# Side-chain swaps in a minibinder against signal peptidase I

The target is signal peptidase I from Enterococcus termitis, possibly a single domain of it.

Target sequence: MREKLKTGEYVLVNHLAKPVRFSVIFFKLPNSKEKSMMRIVGMPGERIKYVDNELYINDQLVSEPFLSLKAITNYKEESVITENFDSKEILGTNNGIIPKGKYLVLGDNRNYATDSRYFGVIDECLLIGTVIKIEE

Starting minibinder: NIIILTDDPENIAEDIDEVAKILGLPGKEGKIIAFVFNEKQKEKALKILKDEGFPIKDEDVKVMSEEEALKEVKKLI

In silico complex, binder last:
């Protein structure tokens, strides 16, 4: 198989998966007809904050691995810096706690993304599916 | 290339197009494989994809369980 398509990469769109932390989701933007793809950083029941570009979940430091969305989009600009914020500031949280059935999402291009920091947590009913890049 | 696993293919063509657009993938011009759970879903998926201009073949839409489909996905890599 030679003149193969040079497409050694596959993306799996799974309409059935229940997302976990750091899942990439394909979803409908709140109050919009548009769809987007972002990464879940906060799960139901969690409090989220970034301090000095470090992620804290329920006050515990959590490393952010190189996630599949970055690998999928080949985004390589200055997207790794996340400005400080606390989920207490995020629309739709209960004093910073993410409610049942909702998720806090961030785009991987952090400084340029219009994500939960602007439109709040998203309801699971807006979720269309999870997206995974599959590497050979 | 895009693999999609779904139990409701009604929006399958739109979803593939949107994901391809967001990720900069070829979409219709790339390889598309769909996993569905029964023959009705397969028939529906094929009709929708063909109607929307995808060069989809019968063997590109496969009927199997979610667990089986995920194992098949691992074989493609």
């Amino acid at each position: 198989m030679r003149e193969k398509l040079k497409t050694g990469e596959y993306v799996l769109v799974n309409h059935l998966a229940k997302p976990v932390r750091f899942s990439v989701i394909f979803f409908k933007l709140p109050n919009s007809k548009e769809k987007s793809m972002m990464r879940i950083v906060g799960m139901p029941g969690e409090r989220i904050k970034y301090v000095d570009n470090e992620l804290y979940i329920n006050d515990q430091l959590v490393s952010e691995p190189f996630l599949s969305l970055k690998a999928i989009t080949n985004y390589k600009e200055e997207s790794v810096i996340t400005e400080n914020f606390d989920s207490k500031e995020i629309l739709g949280t209960n004093n910073g706690i993410i409610p049942k059935g909702k998720y806090l999402v961030l785009g991987d291009n952090r400084n340029y993304a219009t994500d939960s920091r602007y439109f709040g947590v998203i309801d699971e009913c807006l979720l269309i599916g999870t997206v995974i890049k599959i590497e050979e | 290339n895009i693999i999609i696993l779904t139990d409701d293919p009604e929006n399958i063509a739109e979803d593939i197009d949107e994901v391809a657009k967001i990720l900069g993938l070829p979409g219709k011009e790339g390889k598309i494989i769909a996993f569905v759970f029964n023959e009705k879903q397969k028939e529906k998926a094929l009709k929708i994809l063909k109607d929307e201009g995808f060069p989809i073949k019968d063997e590109d839409v496969k009927v199997m369980s979610e667990e089986e489909a995920l194992k098949e996905v691992k074989k493609l890599i």

All structures and binding changes described here are computed predictions, not laboratory measurements.

## L5→F

In the L5→F variant, predicted recognition of the target is intact. The starting sequence remains the working design.

L5 sits in the binder's first strand, where its backbone hydrogen-bonds to target V13 and H15 and its side chain rests against N14 and L16. With phenylalanine the pose shifts: the backbone now pairs with target L12 and N14, and the ring meets V11 and V13. Backbone hydrogen bonds do not require a particular side chain, so a strand can slide and find new partners, which may explain the tie.

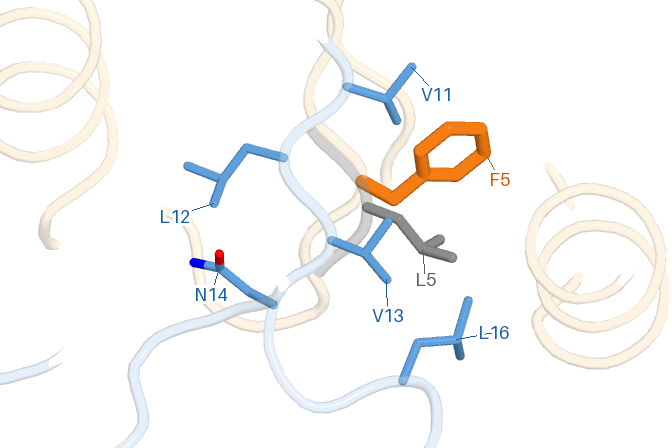
Binder L5→F near target V11, L12, V13, N14 and L16, with the old side chain in gray, the new one in orange and target residues in blue. These views use one predicted model apiece and draw its polar contacts as dashes; the text follows the consensus of the predictions, so the two can differ.

## N1→L, V19→I and E66→N

Against the working design, the variant with N1→L, V19→I and E66→N is at a disadvantage in predicted binding. It is set aside.

Each new residue keeps its predecessor's partners: position 1 lies against target Y10, position 19 in the first helix against V13, F26 and M37, and position 66 in the third helix against L16. The losses are elsewhere, including the hydrogen bond from binder D15 to target H15 and the contact of binder I3 with target Y10. These indirect changes may matter, but they cannot be traced to one swap.

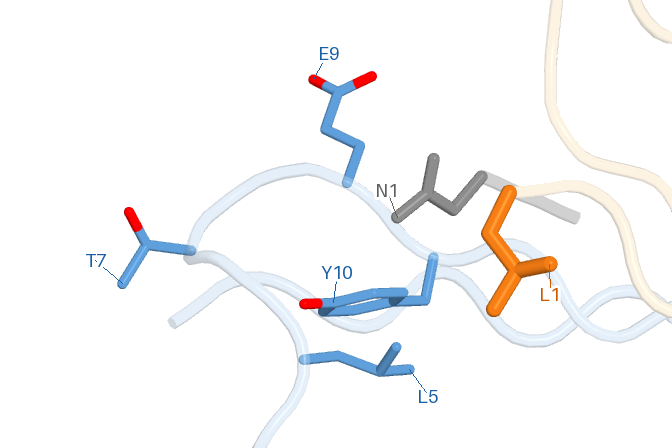
Binder N1→L with target L5, T7, E9 and Y10.

## I3→K and L70→F

Together, I3→K and L70→F appear to have no real effect on modelled binding. Neither is kept.

Lysine at position 3 preserves the first strand's backbone bonds to target V11 and V13. Its long hydrocarbon stem still touches Y10 and L12 and reaches I134, while its charged tip forms a salt bridge with E136. Binder L70 only grazed the target, and F70 makes no lasting contact. Meanwhile, binder E66 loses target L16, and binder V73 and I77 lose target I134, so gains and losses may cancel.

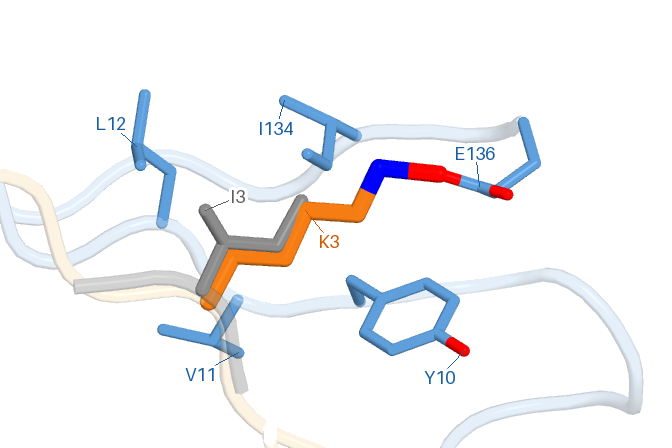
Binder I3→K with target Y10, V11, L12, I134 and E136.

## E14→Q and I22→Y

Computationally, the binder carrying E14→Q and I22→Y binds far less favorably than the working design. Both swaps are discarded.

Both positions lie in the first helix. Binder E14 formed a salt bridge with target K35, which neutral glutamine hardly reaches. Binder I22 nestled against target F26, S36 and M37; tyrosine keeps only M37, adding a hydrogen bond to its backbone. Losing a charge pair and a snug hydrophobic fit could each be costly, and this variant cannot separate them.

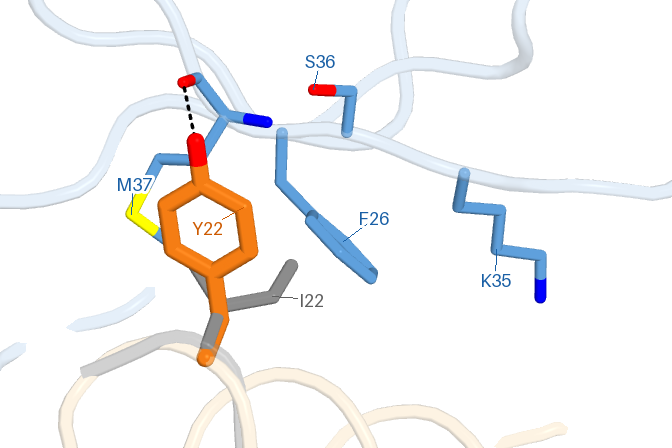
Binder I22→Y with target F26, K35, S36 and M37.

## I22→V and I77→V

With I22→V and I77→V, predicted recognition of the target is poorer. The working design stands.

Valine is one carbon smaller than isoleucine. At position 22 it retains target M37 but no longer reaches F26 or S36. At the binder's C-terminus, V77 keeps target I134 and adds Y10. Position 22 is therefore the likelier source of the decline, especially since tyrosine there gave up the same contacts, though neither swap is tested alone.

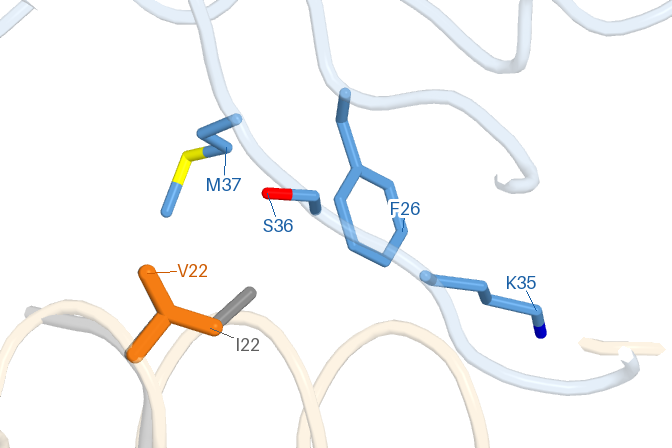
Binder I22→V with target F26, K35, S36 and M37.

## I3→G and L25→N

Comparing the I3→G and L25→N variant with the working design, predicted binding favors the working design. The swaps go no further.

G3 keeps the backbone bonds to target V11 and V13, but has no side chain to cover Y10 and L12. Glycine's flexibility also tends to destabilize the interior of a strand. In the loop after the binder's first helix, L25 leaned on target V11, whereas polar asparagine only brushes target L5. Both swaps remove hydrophobic contact, a plausible cause of the decline.

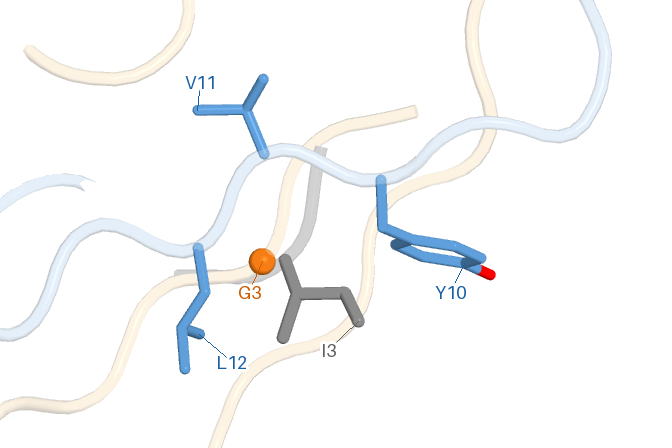
Binder I3→G with target Y10, V11 and L12.

## N1→H, D15→E and L25→K

The combination of N1→H, D15→E and L25→K appears to impair modelled binding severely. It is not carried forward.

Binder H1 keeps asparagine's contacts with target Y10 and V11. In the first helix, E15 preserves the hydrogen bond to target H15 and the contact with F26. The clearest change is that K25 has no stable partner where leucine touched target V11. Binder I4 also loses target H15, and binder L23 loses target I72. A charged residue may suit position 25 poorly, but these contacts do not fully explain so large a drop.

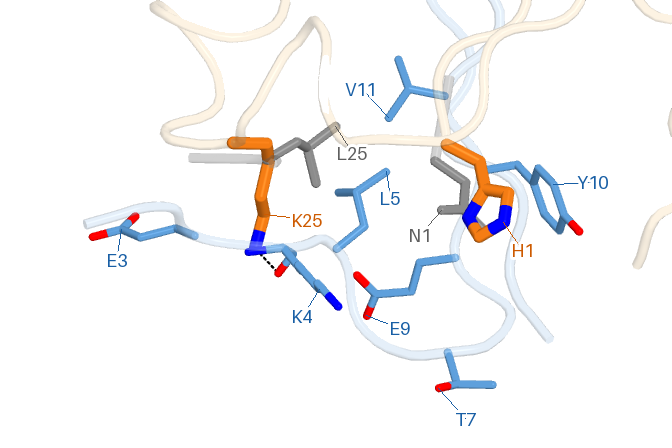
Binder N1→H and L25→K with target E3, K4, L5, T7, E9, Y10 and V11.

## I3→Q, L5→M and L70→A

In the calculations, the binder carrying I3→Q, L5→M and L70→A binds comparably to the working design, which stays in place.

The pose shifts again. Binder Q3 pairs its backbone with target Y10 and L12 instead of V11 and V13, and gains a hydrogen bond to the backbone of K6. Binder M5 pairs with target L12 and N14 and touches target L5 and L16. A70 is clear of the target, which leucine scarcely met anyway. As with L5→F, the strand seems to find an alternative alignment that serves about equally well.

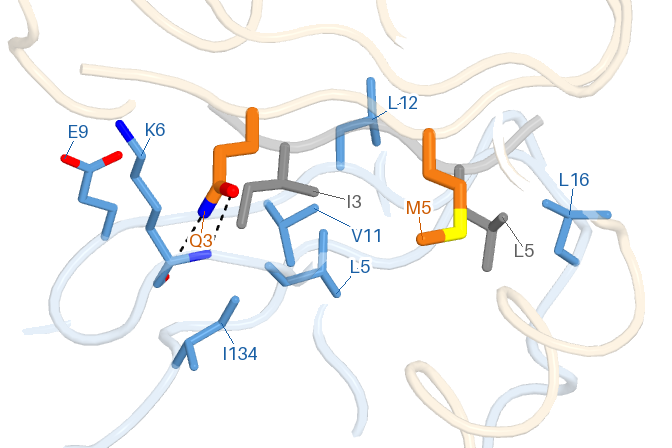
Binder I3→Q and L5→M with target L5, K6, E9, V11, L12, L16 and I134.

## L5→I and K62→R

In the variant with L5→I and K62→R, predicted recognition of the target is better. It becomes the working design.

Binder I5 keeps the original backbone bonds to target V13 and H15, while its side chain exchanges L16 for L12 and stays against N14. Isoleucine branches at its first side-chain carbon, a shape that favors strands and may steady this pairing. Position 62, in the third strand, has no persistent target contact before or after. Elsewhere, binder E66 trades its contact with target L16 for a hydrogen bond to N14, and binder E18 meets target K35. L5→I is the more direct explanation, but K62→R could contribute.

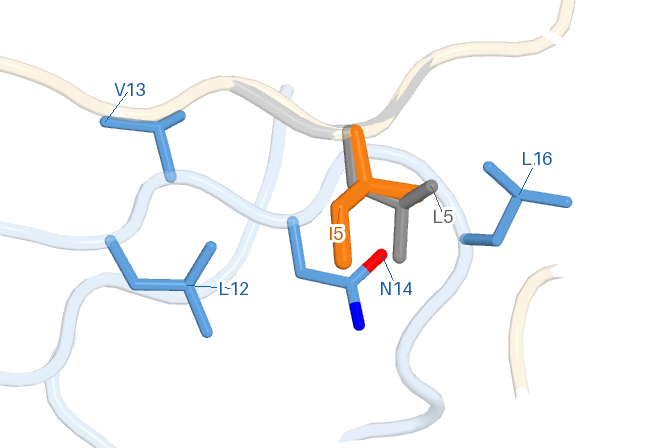
Binder L5→I with target L12, V13, N14 and L16.

## I3→F, E18→K and L23→P

Set against the variant with I3→F, E18→K and L23→P, the working design has a large advantage in predicted binding and is retained.

The variant cannot be placed reliably on the target, so only the old contacts can be read. Binder I3 covered target Y10 and L12, E18 touched F26 and K35, and L23 met V11, M37 and I72. Proline is a natural suspect: it lacks the backbone NH used in helical hydrogen bonding, and position 23 is in the first helix. The bulky ring at position 3 or the charge reversal at 18 could also play a part.

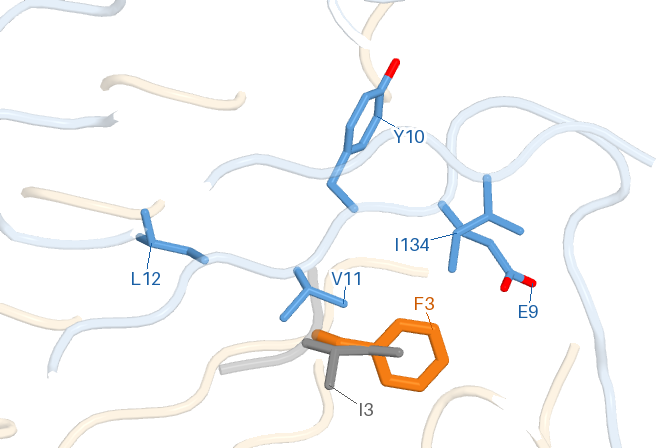
Binder I3→F with target E9, Y10, V11, L12 and I134.

## I3→V, T6→I and E18→K

Making I3→V, T6→I and E18→K appears to leave modelled binding about the same. None is adopted.

Binder V3, also a strand-favoring residue, keeps the contacts isoleucine made. Further along the strand, I6 still touches target H15 but lacks the hydroxyl to hydrogen-bond with it. Binder K18 stays against target F26 and K35 and adds a salt bridge to E34, perhaps offsetting that loss. Since E18→K is tolerated here, it is unlikely to explain the previous variant's collapse by itself.

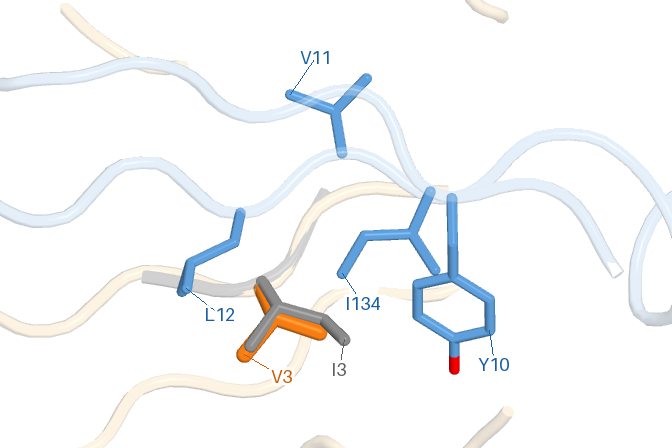
Binder I3→V with target Y10, V11, L12 and I134.

## N1→G

Computationally, the binder carrying N1→G binds more favorably than the working design, and takes its place.

This swap comes alone, so the gain belongs to it. In the working design, binder N1 made backbone hydrogen bonds to target E9 and V11 and touched Y10. Glycine keeps the bonds and gives up the Y10 contact, so the contacts offer no obvious explanation. Perhaps the strand's tip settles more easily without a side chain, which would fit the poorer variants containing leucine or histidine here.

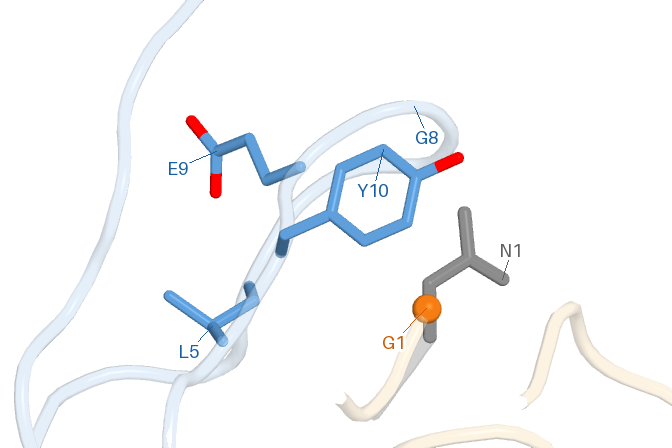
Binder N1→G with target L5, G8, E9 and Y10.

## F37→M, K75→R and I77→V

With F37→M, K75→R and I77→V, predicted recognition of the target improves. All three enter the working design.

In a binder loop, M37 touches target L16 as phenylalanine did, and V77 still meets target I134. In the third helix, K75 had no regular partner, while R75 lies near target R2, a like-charge pairing that should not help. The gains are indirect: binder I5 and E66 regain target L16, and binder R62 forms a salt bridge with target E3. No single swap can be credited, but the presence of I77→V strengthens the suspicion that I22→V caused the earlier decline.

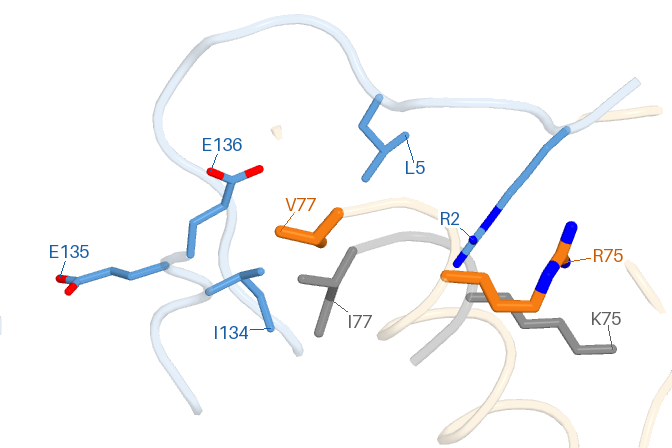
Binder I77→V and K75→R with target R2, L5, I134, E135 and E136.

## I2→E, I3→P and E66→R

Between the I2→E, I3→P and E66→R variant and the working design, predicted binding strongly favors the working design. The swaps are dropped.

No dependable binding pose emerges. Binder I2 had only glancing contact with the target, but I3 made backbone bonds to target V11 and V13. Proline cannot donate a backbone hydrogen bond and fits poorly within a strand, so it probably disrupts this pairing. Reversing the charge of binder E66, which hydrogen-bonded to target N14 and touched L16, may add to the damage.

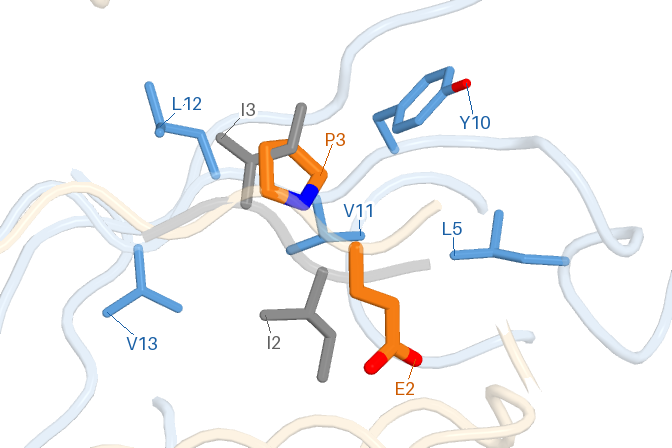
Binder I3→P and I2→E with target L5, Y10, V11, L12 and V13.

## I22→L and L25→A

The pair I22→L and L25→A appears to make little difference to modelled binding. The working design is unchanged.

Unlike valine or tyrosine, leucine at binder position 22 maintains contact with target F26, S36 and M37, suggesting that a medium-sized aliphatic side chain is what fits. Binder A25 gives up target E9 and V11 for target L5, while binder I2 picks up V11. Position 25 thus seems not to need a large side chain, and the earlier declines could reflect polarity there or the accompanying swaps.

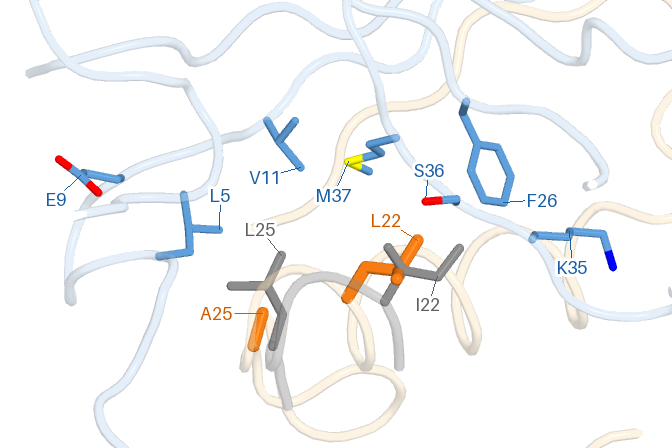
Binder I22→L and L25→A with target L5, E9, V11, F26, K35, S36 and M37.

## L76→A

In the calculations, the binder carrying L76→A binds comparably to the working design. The swap is not kept.

Near the end of the third helix, binder L76 touched target E3 and L5 and made a backbone hydrogen bond to the latter. Alanine retains only a contact with target L5. The salt bridge from binder R62 to target E3 disappears, but so does the like-charge approach of binder E72 to that residue. These changes may balance, or the target's N-terminal loop may simply contribute little.

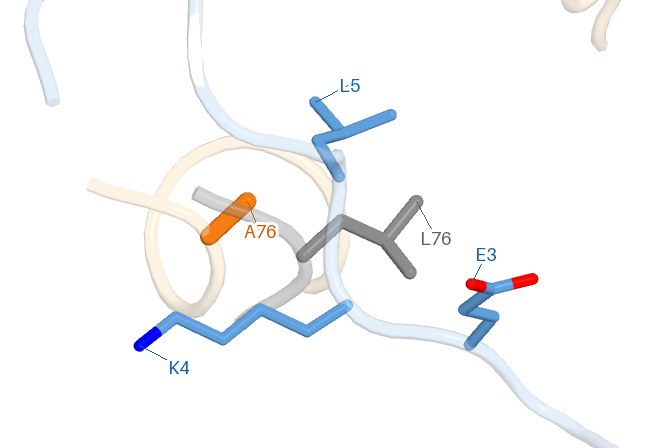
Binder L76→A with target E3, K4 and L5.

## The final design

The best design overall carries N1→G, L5→I, F37→M, K62→R, K75→R and I77→V. It is predicted to bind far better than the starting design, with a confidently modelled interface.

Final sequence: GIIIITDDPENIAEDIDEVAKILGLPGKEGKIIAFVMNEKQKEKALKILKDEGFPIKDEDVRVMSEEEALKEVKRLV

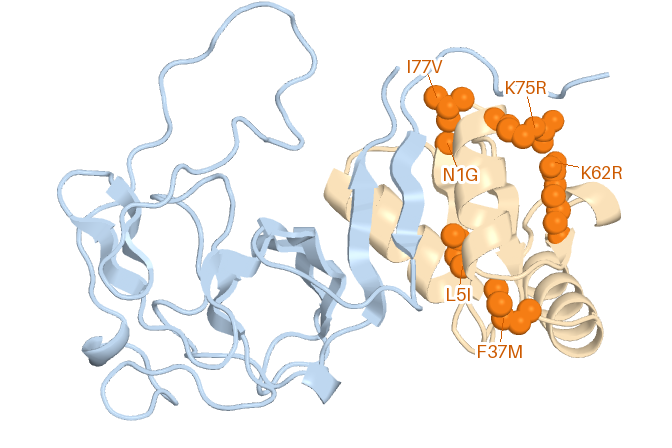
The whole final complex, with the target in pale blue, the binder in pale orange and side chains that differ from the start as orange spheres.

## What this target wants from a binder

The predictions favor a binder strand whose positions 1, 3 and 5 pair through their backbones with target E9, V11, V13 and H15. Glycine is preferred at position 1, and isoleucine at 5 belongs to an improved variant. Position 3 accepts isoleucine, valine, lysine or glutamine in the combinations tried.

Beside the strand, the predictions favor a helix that presents aliphatic side chains at 19, 22 and 23 to the hydrophobic patch formed by target V11, V13, F26 and M37. Isoleucine or leucine fits position 22. Around this patch, the best design keeps an acid at 14 for target K35 and hydrogen-bonding residues at 6 and 15 for target H15. Binder M37 and E66 flank target L16, and V73 and V77 cover target I134, while the side chains at 70 and 76 seem to matter little.

The changes to avoid are proline in the pairing strand or first helix, glycine at 3, a smaller or aromatic residue at 22, loss of the charge at 14, and polar or charged residues at 25. Each appeared alongside other swaps, so these cautions are inferences from the predictions.